Mutations in a nanobody designed against the toxin HicA

Target, toxin HicA from Burkholderiales: MANIVKVLAQMESSPGGVRFADLVSVCEHFFGAARQSGSSHAVFKTPWAGDPRVNIQNDKGKAKAYQVRQVLQAIAKLKGQGNEL

Starting nanobody, numbered sequentially along the chain: QVQLVESGGGLVQAGGSLRLSCAASGFSVSTYTMAWFRRAPGKEREFVAAILGLIGVTFYTDSVKGRFTISRDHAKNTVSLQMNSLRPEDTAVYYCATILGRDEDDYWGQGTRVTVSA

In silico complex, binder last:
């Protein structure tokens, strides 16, 4: 739990610095096991149709900043706290 | 200079309630992820609750879900922990923290003691 909170804090403050493996861990915590995964990407099921989707790509060990932001939006939606970002 | 000062600890009977407060200075509580941790005697510090700085999403350890509520007050620059239905296992020193990220040092308060008697 404490590690997930630290990664979430980094996702907000420095999305371009987030490691792919860390983002996978966050996604698994909130959305469960990846629907599809490999060394280059992971796809997670959401309880809604359409956007935001939770698809993340490994860019030389880092996550892509825009996908980190998409995951934050998905987490906010999952917890019912809106798109106030 | 960044400071975090916890208050509101004390002795309470099981089933009772207590509200902890954390006054922040040197930064805004809406800028960073704010969290509560606790340390029971002879145990390691454990995560209790957090509120994210930007999206404001809240998280709780399973043993406190439905009983504890984290909130923040921008006007007073405080973070609070409302603790309801307290149990003896909630007895600990409670720490307020600012969580800066994976590779950054966090800021910690000195703690406030909560004792829950049977």
């Amino acid at each position: 739990m404490a590690n997930i909170v630290k990664v979430l804090a980094q996702m907000e403050s420095s999305p371009g610095g987030v490691r792919f493996a860390d983002l996978v861990s966050v996604c698994e915590h909130f959305f469960g096991a990846a629907r599809q995964s490999g060394s280059s990407h992971a796809v997670f099921k959401t309880p809604w149709a359409g956007d935001p989707r939770v698809n993340i790509q490994n860019d030389k060990g880092k996550a892509k900043a825009y996908q980190v932001r998409q995951v934050l939006q998905a987490i906010a939606k999952l917890k019912g706290q809106g798109n106030e970002l | 200079q960044v400071q975090l000062v916890e208050s509101g600890g004390g002795l309470v009977q099981a089933g009772g309630s207590l509200r902890l407060s954390c006054a922040a200075s040197g930064f805004s509580v809406s800028t960073y992820t704010m969290a509560w941790f606790r340390r029971a005697p002879g145990k390691e510090r454990e995560f209790v609750a957090a509120i994210l700085g930007l999206i404001g999403v809240t998280f709780y350890t399973d043993s406190v879900k439905g009983r504890f509520t984290i909130s923040r007050d921008h006007a007073k620059n405080t973070v609070s922990l409302q603790m309801n239905s307290l149990r003896p296992e909630d007895t600990a020193v409670y720490y307020c923290a600012t969580i800066l990220g994976r590779d950054e040092d966090d800021y910690w308060g000195q703690g406030t003691r909560v004792t829950v008697s049977a």

The structures and binding effects described here, however plausible, were predicted and not measured.

Design 1. The starting nanobody, the first template, received Val57 to Gln, Ile99 to Leu, Gly101 to Lys and Asp106 to Tyr. Val57 in CDR2 had rested against target Ala76, Lys79 and Gln81. In CDR3, Ile99 had contacted target Val5 and Lys6, Gly101 had grazed the surface, and Asp106 had formed a salt bridge with target Lys6. Predicted binding was severely impaired. No reliable pose emerged, so contacts could not explain the loss.

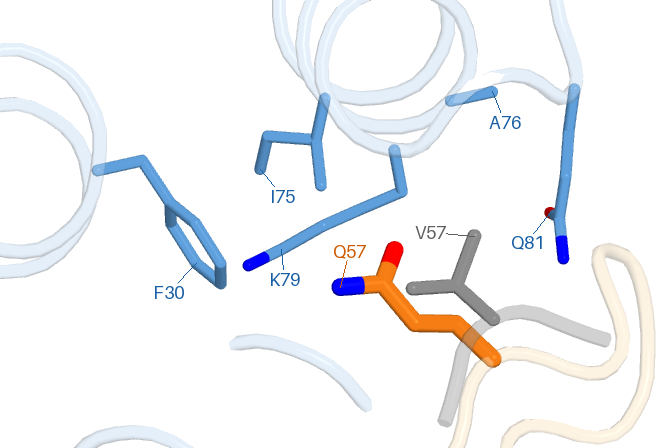
Val57 to Gln near target Phe30, Ala76 and Lys79, with the old side chain gray, the new one orange and target residues blue. Here and below, any dashes link polar atoms that lie close in one sampled model; the text counts only contacts that most of the models share.

Design 2. Thr33 to Ala shortened a CDR1 residue that had lightly touched target Val5, Ala9 and Glu12. The complex was predicted to be about as tight as with the template, which was retained. Ala33 brushed only target Ala9, suggesting that the threonine hydroxyl and methyl groups had contributed little.

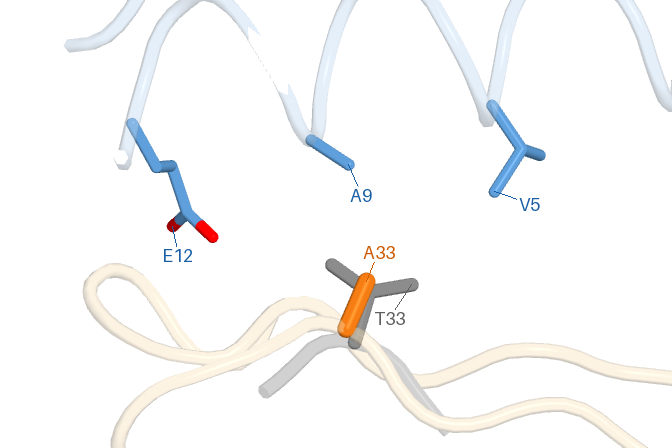
Thr33 to Ala with target Val5, Ala9 and Glu12.

Design 3. Val57 to Ile enlarged the side chain facing target Ala76, Lys79 and Gln81, while Asp106 to Ala removed the charge paired with target Lys6. With both in place, modelled binding was about the same, and the template was kept. Ile57 contacted target Phe30 and Lys79, and Ala106 had no lasting partner. Either the salt bridge was dispensable or the isoleucine compensated for it.

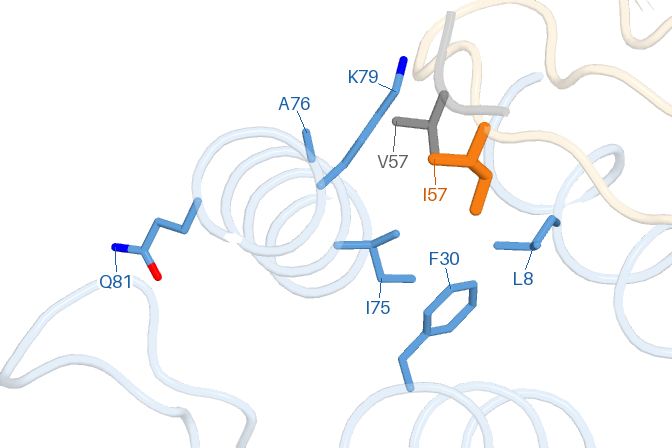
Val57 to Ile with target Phe30, Ala76, Lys79 and Gln81.

Design 4. Leu52 to Asn placed an amide where the CDR2 leucine had lain against target Leu8 and Glu12. The mutation was predicted to reduce binding. Asn52 still met Leu8 and hydrogen-bonded to Glu12, but the backbone of binder Ile55 lost its own bond to that glutamate. A polar group here may have competed with the loop backbone while covering Leu8 less well.

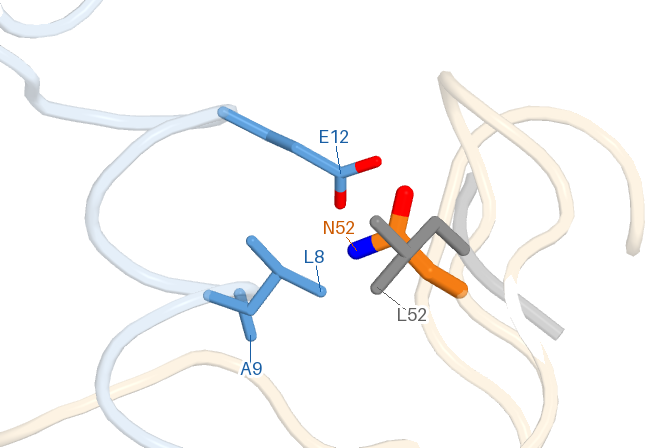
Leu52 to Asn with target Leu8, Ala9 and Glu12.

Design 5. CDR2 received Leu52 to Asp, Gly53 to Arg, Leu54 to Ile and Gly56 to Val. Leu52 had contacted target Leu8 and Glu12, the Gly53 and Leu54 backbones had bonded to that glutamate, and Gly56 had made no stable contact. Computed binding was impaired. Asp52 sat close to the like charge of target Glu12, and the backbone bonds from binder positions 53 to 55 disappeared. Repulsion was a plausible cause, although no mutation was isolated.

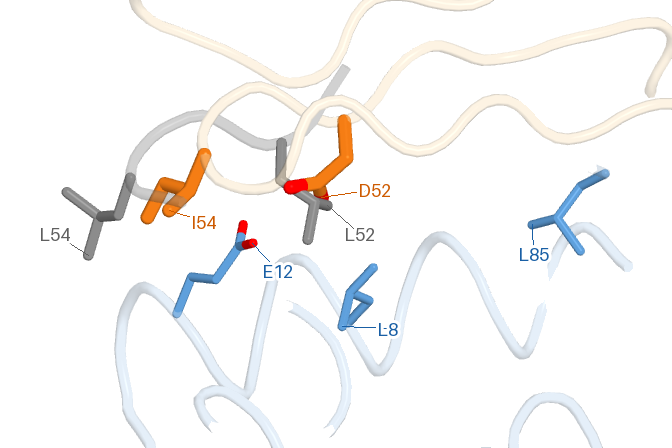
Leu52 to Asp and Leu54 to Ile with target Leu8, Glu12 and Leu85.

Design 6. Thr31 to Arg, Gly53 to Arg, Val57 to Ser and Gly101 to Asn were combined. Thr31 and Gly101 had made little or no contact, Gly53 had bonded to target Glu12, and Val57 had covered target Ala76, Lys79 and Gln81. The modelled complex was less tight than with the template. Arg53 and Asn101 both reached target Ser13, but Arg31 found no partner and Ser57 only skimmed target Ala76. Lost nonpolar packing may have outweighed the added hydrogen bonds.

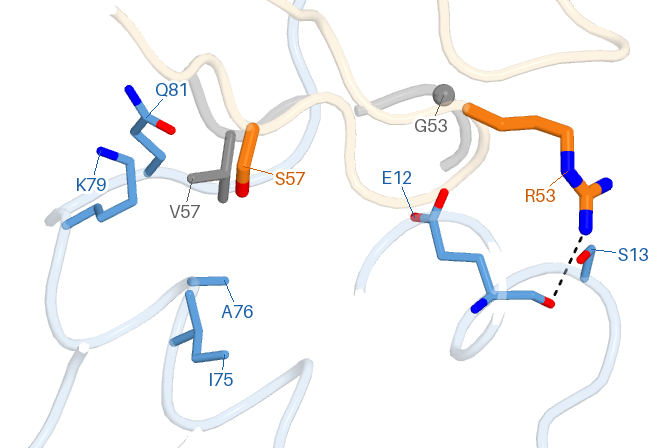
Val57 to Ser and Gly53 to Arg with target Glu12, Ser13, Ala76 and Lys79.

Design 7. The mutations were Ile55 to Tyr, Val57 to Asn, Gly101 to Leu and Arg102 to Leu. Ile55 had contacted target Leu72 and Leu85, and Val57 the patch around target Ala76. Gly101 had been marginal, whereas Arg102 had formed a salt bridge with target Asp22. With these in place, predicted binding was far weaker than for the template. The complex could not be modelled with confidence, leaving the cause unresolved.

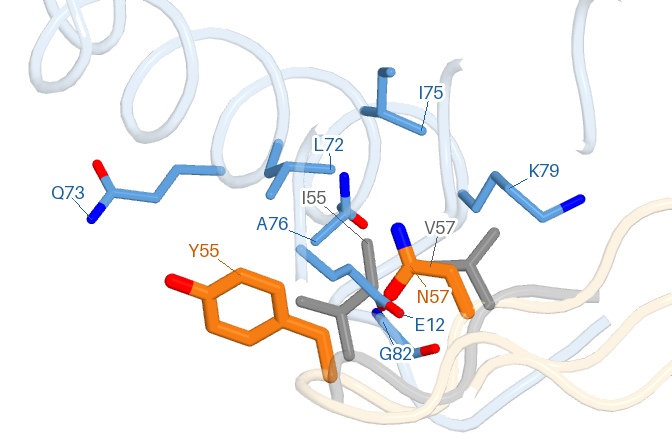
Ile55 to Tyr and Val57 to Asn with target Glu12, Leu72, Ala76 and Lys79.

Design 8. Leu52 to Phe, Ile55 to Val, Phe59 to Leu and Arg102 to Tyr were introduced. The CDR2 residues had together covered target Leu8, Phe30, Leu72 and their neighbours, and Arg102 had paired with target Asp22 while lying near the like-charged target Arg19. The prediction was essentially no effect on binding, so the template stayed. Tyr102 lay against target Val7 and hydrogen-bonded with target Gln10, Asp22 and the Arg19 backbone. The smaller Val55 and Leu59 gave up some packing, so gains and losses may have cancelled.

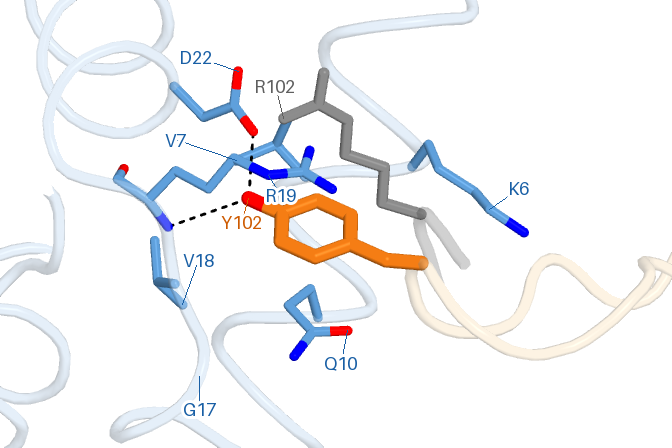
Arg102 to Tyr with target Val7, Gln10, Arg19 and Asp22.

Design 9. Gly53 to Arg was tested alone, at a position whose backbone had bonded to target Glu12. Predicted binding was essentially unchanged, and the mutation was not adopted. Arg53 kept that bond and added one to the Glu12 backbone, while binder Arg102 lost its packing against target Asp22. The added bond apparently brought little net benefit.

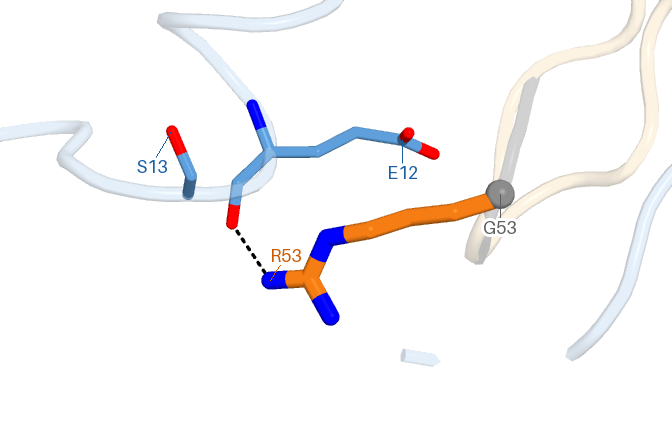
Gly53 to Arg with target Glu12 and Ser13.

Design 10. Gly56 to Tyr, Phe59 to Tyr, Ile99 to Met and Asp106 to Arg were made together. Gly56 had lacked a stable partner, Phe59 had contacted target Leu8, Phe30 and Lys79, and Ile99 and Asp106 had both engaged target Lys6. The variant was predicted to bind far less tightly than the template. No dependable pose was obtained, so repulsion between Arg106 and target Lys6 remained only a conjecture.

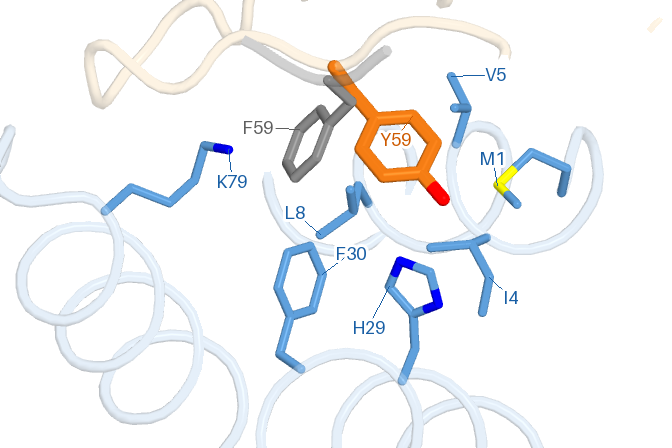
Phe59 to Tyr with target Met1, Leu8, Phe30 and Lys79.

Design 11. Leu100 to Tyr replaced a CDR3 residue that had only brushed target Ala9 and Ser13. With Tyr100 in place, predicted binding was stronger, and this design became the template. The Tyr100 backbone bonded to target Ser13, and new backbone bonds joined binder Arg102 to target Lys6 and binder Ile55 to target Asn83. Because these gains involved the main chain, the tyrosine probably acted by changing how the loops sat.

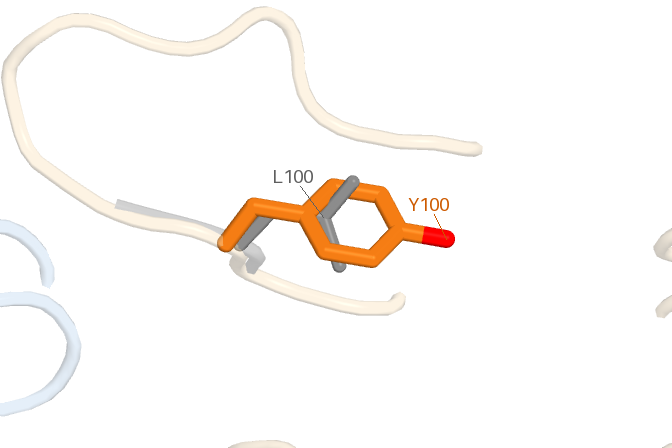
Leu100 to Tyr, with no target residue close enough to be drawn.

Design 12. The new template received Gly53 to Arg and Gly101 to Met. Gly53 had bonded to target Glu12, and Gly101 had skimmed target Lys6, Ala9 and Gln10. The pair was predicted to reduce binding. Arg53 bonded to target Ser13 and Met101 leaned on target Gln10, but binder Ile55 and Thr58 lost bonds to target Asn83 and Gln81, respectively. Since Arg53 alone had been neutral on the earlier template, Met101 was the likelier cause, perhaps because the loop needed the flexibility of glycine.

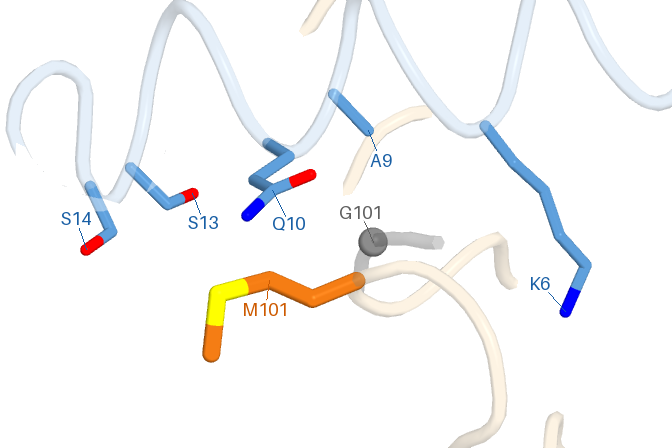
Gly101 to Met with target Lys6, Ala9, Gln10 and Ser13.

Design 13. Leu52 to Ile, Val57 to Ile, Phe59 to Val and Arg102 to Tyr were combined. Leu52 had contacted target Leu8 and Glu12; Val57, target Ala76 and Lys79; Phe59, target Met1, Leu8, Phe30 and Lys79; and Arg102, target Lys6 and Asp22. Computed binding was improved, and all four mutations entered the template. Ile52 preserved the leucine's contacts, Ile57 added target Ile75, and Val59 kept only target Met1. Tyr102 settled against target Gln10, Val18, Arg19 and Asp22, with hydrogen bonds to all but Val18. A neutral ring able to bond to Asp22 without repelling Arg19 plausibly suited this patch, although the gain could not be assigned to it alone.

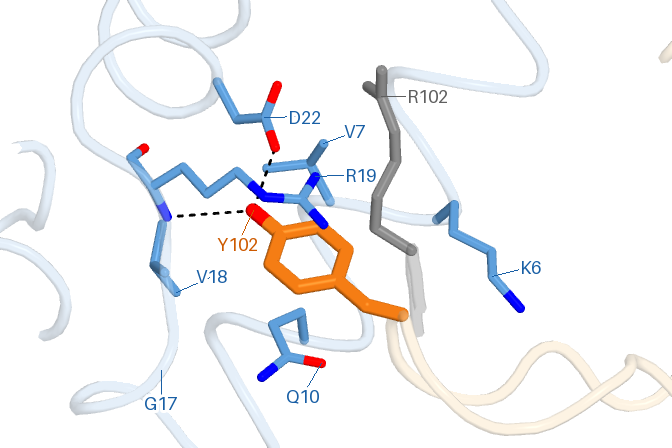
Arg102 to Tyr with target Gln10, Val18, Arg19 and Asp22.

Design 14. Gly53 to Arg was paired with Glu104 to Tyr. In this template, Gly53 had only grazed target Glu12, and the Glu104 backbone had bonded to target Lys6. The complex was predicted to be tighter, and the design became the template. Arg53 lay along target Glu12 and hydrogen-bonded with it, and binder Leu54 regained its packing there. Tyr104 made only glancing contact with target Gln10, Ser13 and Ser14. A restored hold on Glu12 may explain the gain, but the two mutations were not separated.

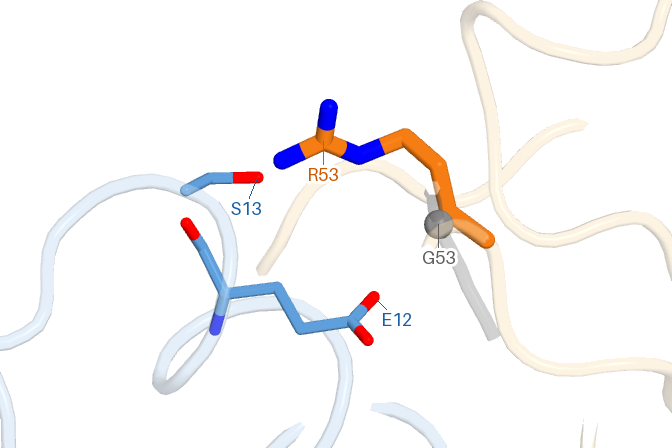
Gly53 to Arg beside target Glu12 and Ser13.

Design 15. Asp106 to Glu lengthened the acidic side chain paired with target Lys6. With Glu106 in place, expected binding was about the same as for the template, which was kept. The salt bridge persisted, suggesting that the flexible lysine could accommodate either length.

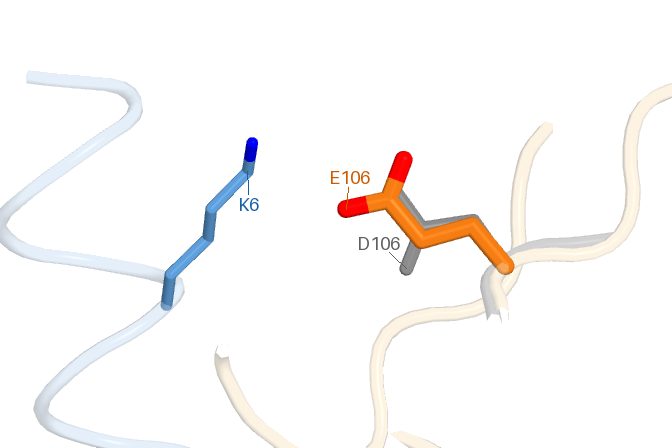
Asp106 to Glu with target Lys6.

Design 16. The mutations were Thr33 to Ser, Arg53 to Gly, Ile55 to Val and Tyr100 to Trp. Thr33 had been peripheral, Arg53 had held target Glu12, Ile55 had covered target Leu72, Ile75 and Ala76, and Tyr100 had engaged target Ser13. The prediction was a large reduction in binding. Gly53 lost the bonds to Glu12, Val55 kept its backbone bond but lost the nonpolar packing, and Ser33 and Trp100 merely brushed target Ala9. Several separate losses probably added up.

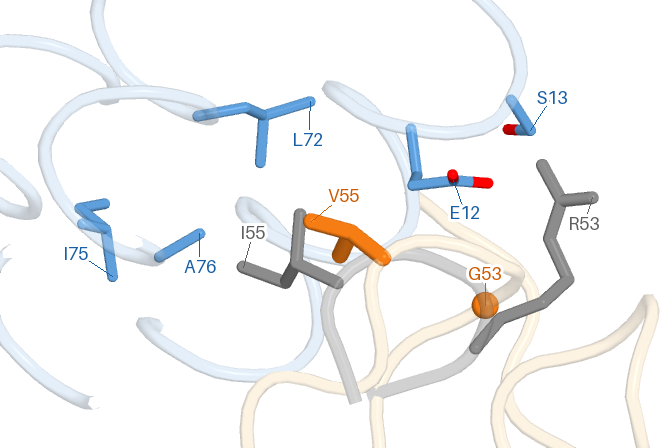
Ile55 to Val and Arg53 to Gly with target Glu12, Leu72, Ile75 and Ala76.

Design 17. Tyr100 to Leu and Tyr102 to Arg restored two starting residues. Tyr100 had engaged target Ser13, and Tyr102 had contacted target Lys6, Val7, Gln10, Gly17, Arg19 and Asp22. Modelled binding was greatly impaired. Leu100 had no stable partner, Arg102 regained the Asp22 salt bridge but sat beside the positive Arg19, and binder Asp103 lost its bonds to target Gln10. The salt bridge apparently could not replace the network around the tyrosines.

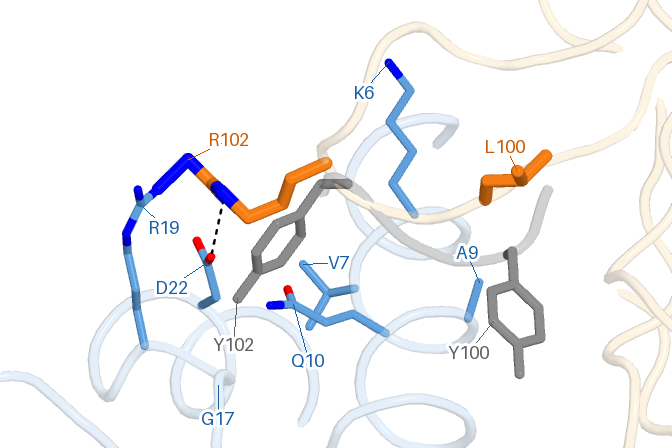
Tyr102 to Arg and Tyr100 to Leu with target Gln10, Arg19 and Asp22.

Design 18. Tyr100 to Leu and Tyr102 to Ser removed the same rings from target Ser13 and the patch around target Gln10 and Asp22. The variant was predicted to bind far less tightly than the template. Leu100 and Ser102 only skimmed target Ala9 and Lys6, respectively, and binder Asp103 again released target Gln10. Because serine is uncharged, repulsion alone seemed unlikely to explain the preceding result, and loss of the tyrosine contacts fitted both.

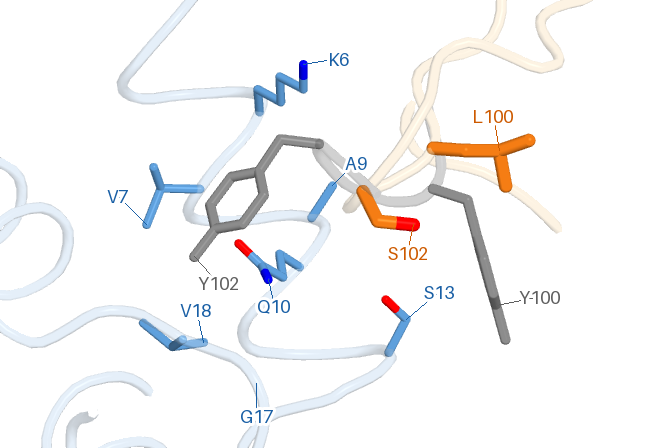
Tyr102 to Ser and Tyr100 to Leu with target Lys6, Ala9, Gln10 and Ser13.

Design 14 was the best overall, with predicted binding far stronger than that of the starting nanobody and a confidently modelled interface. It carried Leu52 to Ile, Gly53 to Arg, Val57 to Ile, Phe59 to Val, Leu100 to Tyr, Arg102 to Tyr and Glu104 to Tyr.

Final sequence: QVQLVESGGGLVQAGGSLRLSCAASGFSVSTYTMAWFRRAPGKEREFVAAIIRLIGITVYTDSVKGRFTISRDHAKNTVSLQMNSLRPEDTAVYYCATIYGYDYDDYWGQGTRVTVSA

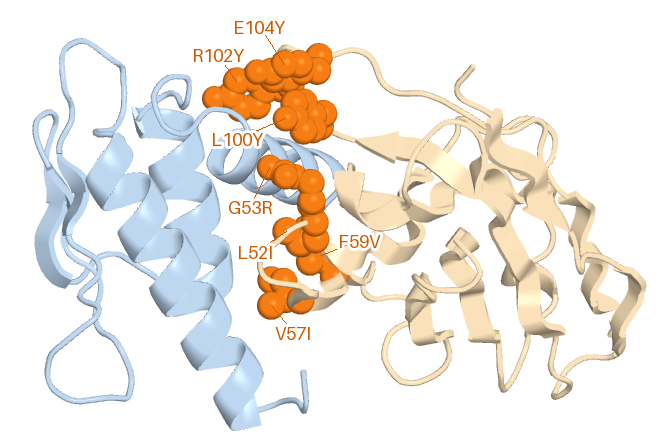
The final complex, with HicA pale blue, the nanobody pale orange and side chains that differ from the start as orange spheres.

The predictions favored a binder that held the N-terminal helix of HicA with both CDR2 and CDR3, supported by framework Phe47 against target Met1, Ala2 and Val5. In CDR2, this meant backbone hydrogen bonds from positions 53 to 55 to target Glu12, surrounded by nonpolar side chains: position 52 on target Leu8, Ile55 on target Leu72, Ile75 and Ala76, valine or isoleucine at 57 on target Lys79, and position 59 near target Met1. Binder Arg53 was neutral alone and accompanied a gain only in a later template, alongside Tyr104.

In CDR3, the predictions favored Tyr100 beside target Ser13, the only mutation to help in isolation, together with Tyr102 among target Gln10, Arg19 and Asp22, and Asp103 bonded to target Gln10. Either acidic residue at binder position 106 paired with target Lys6. The predictions disfavored asparagine at 52 and the joint removal of Tyr100 and Tyr102. Aspartate at 52, polar residues at 57 and replacements of Gly101 also seemed best avoided, although these were tested only alongside other mutations.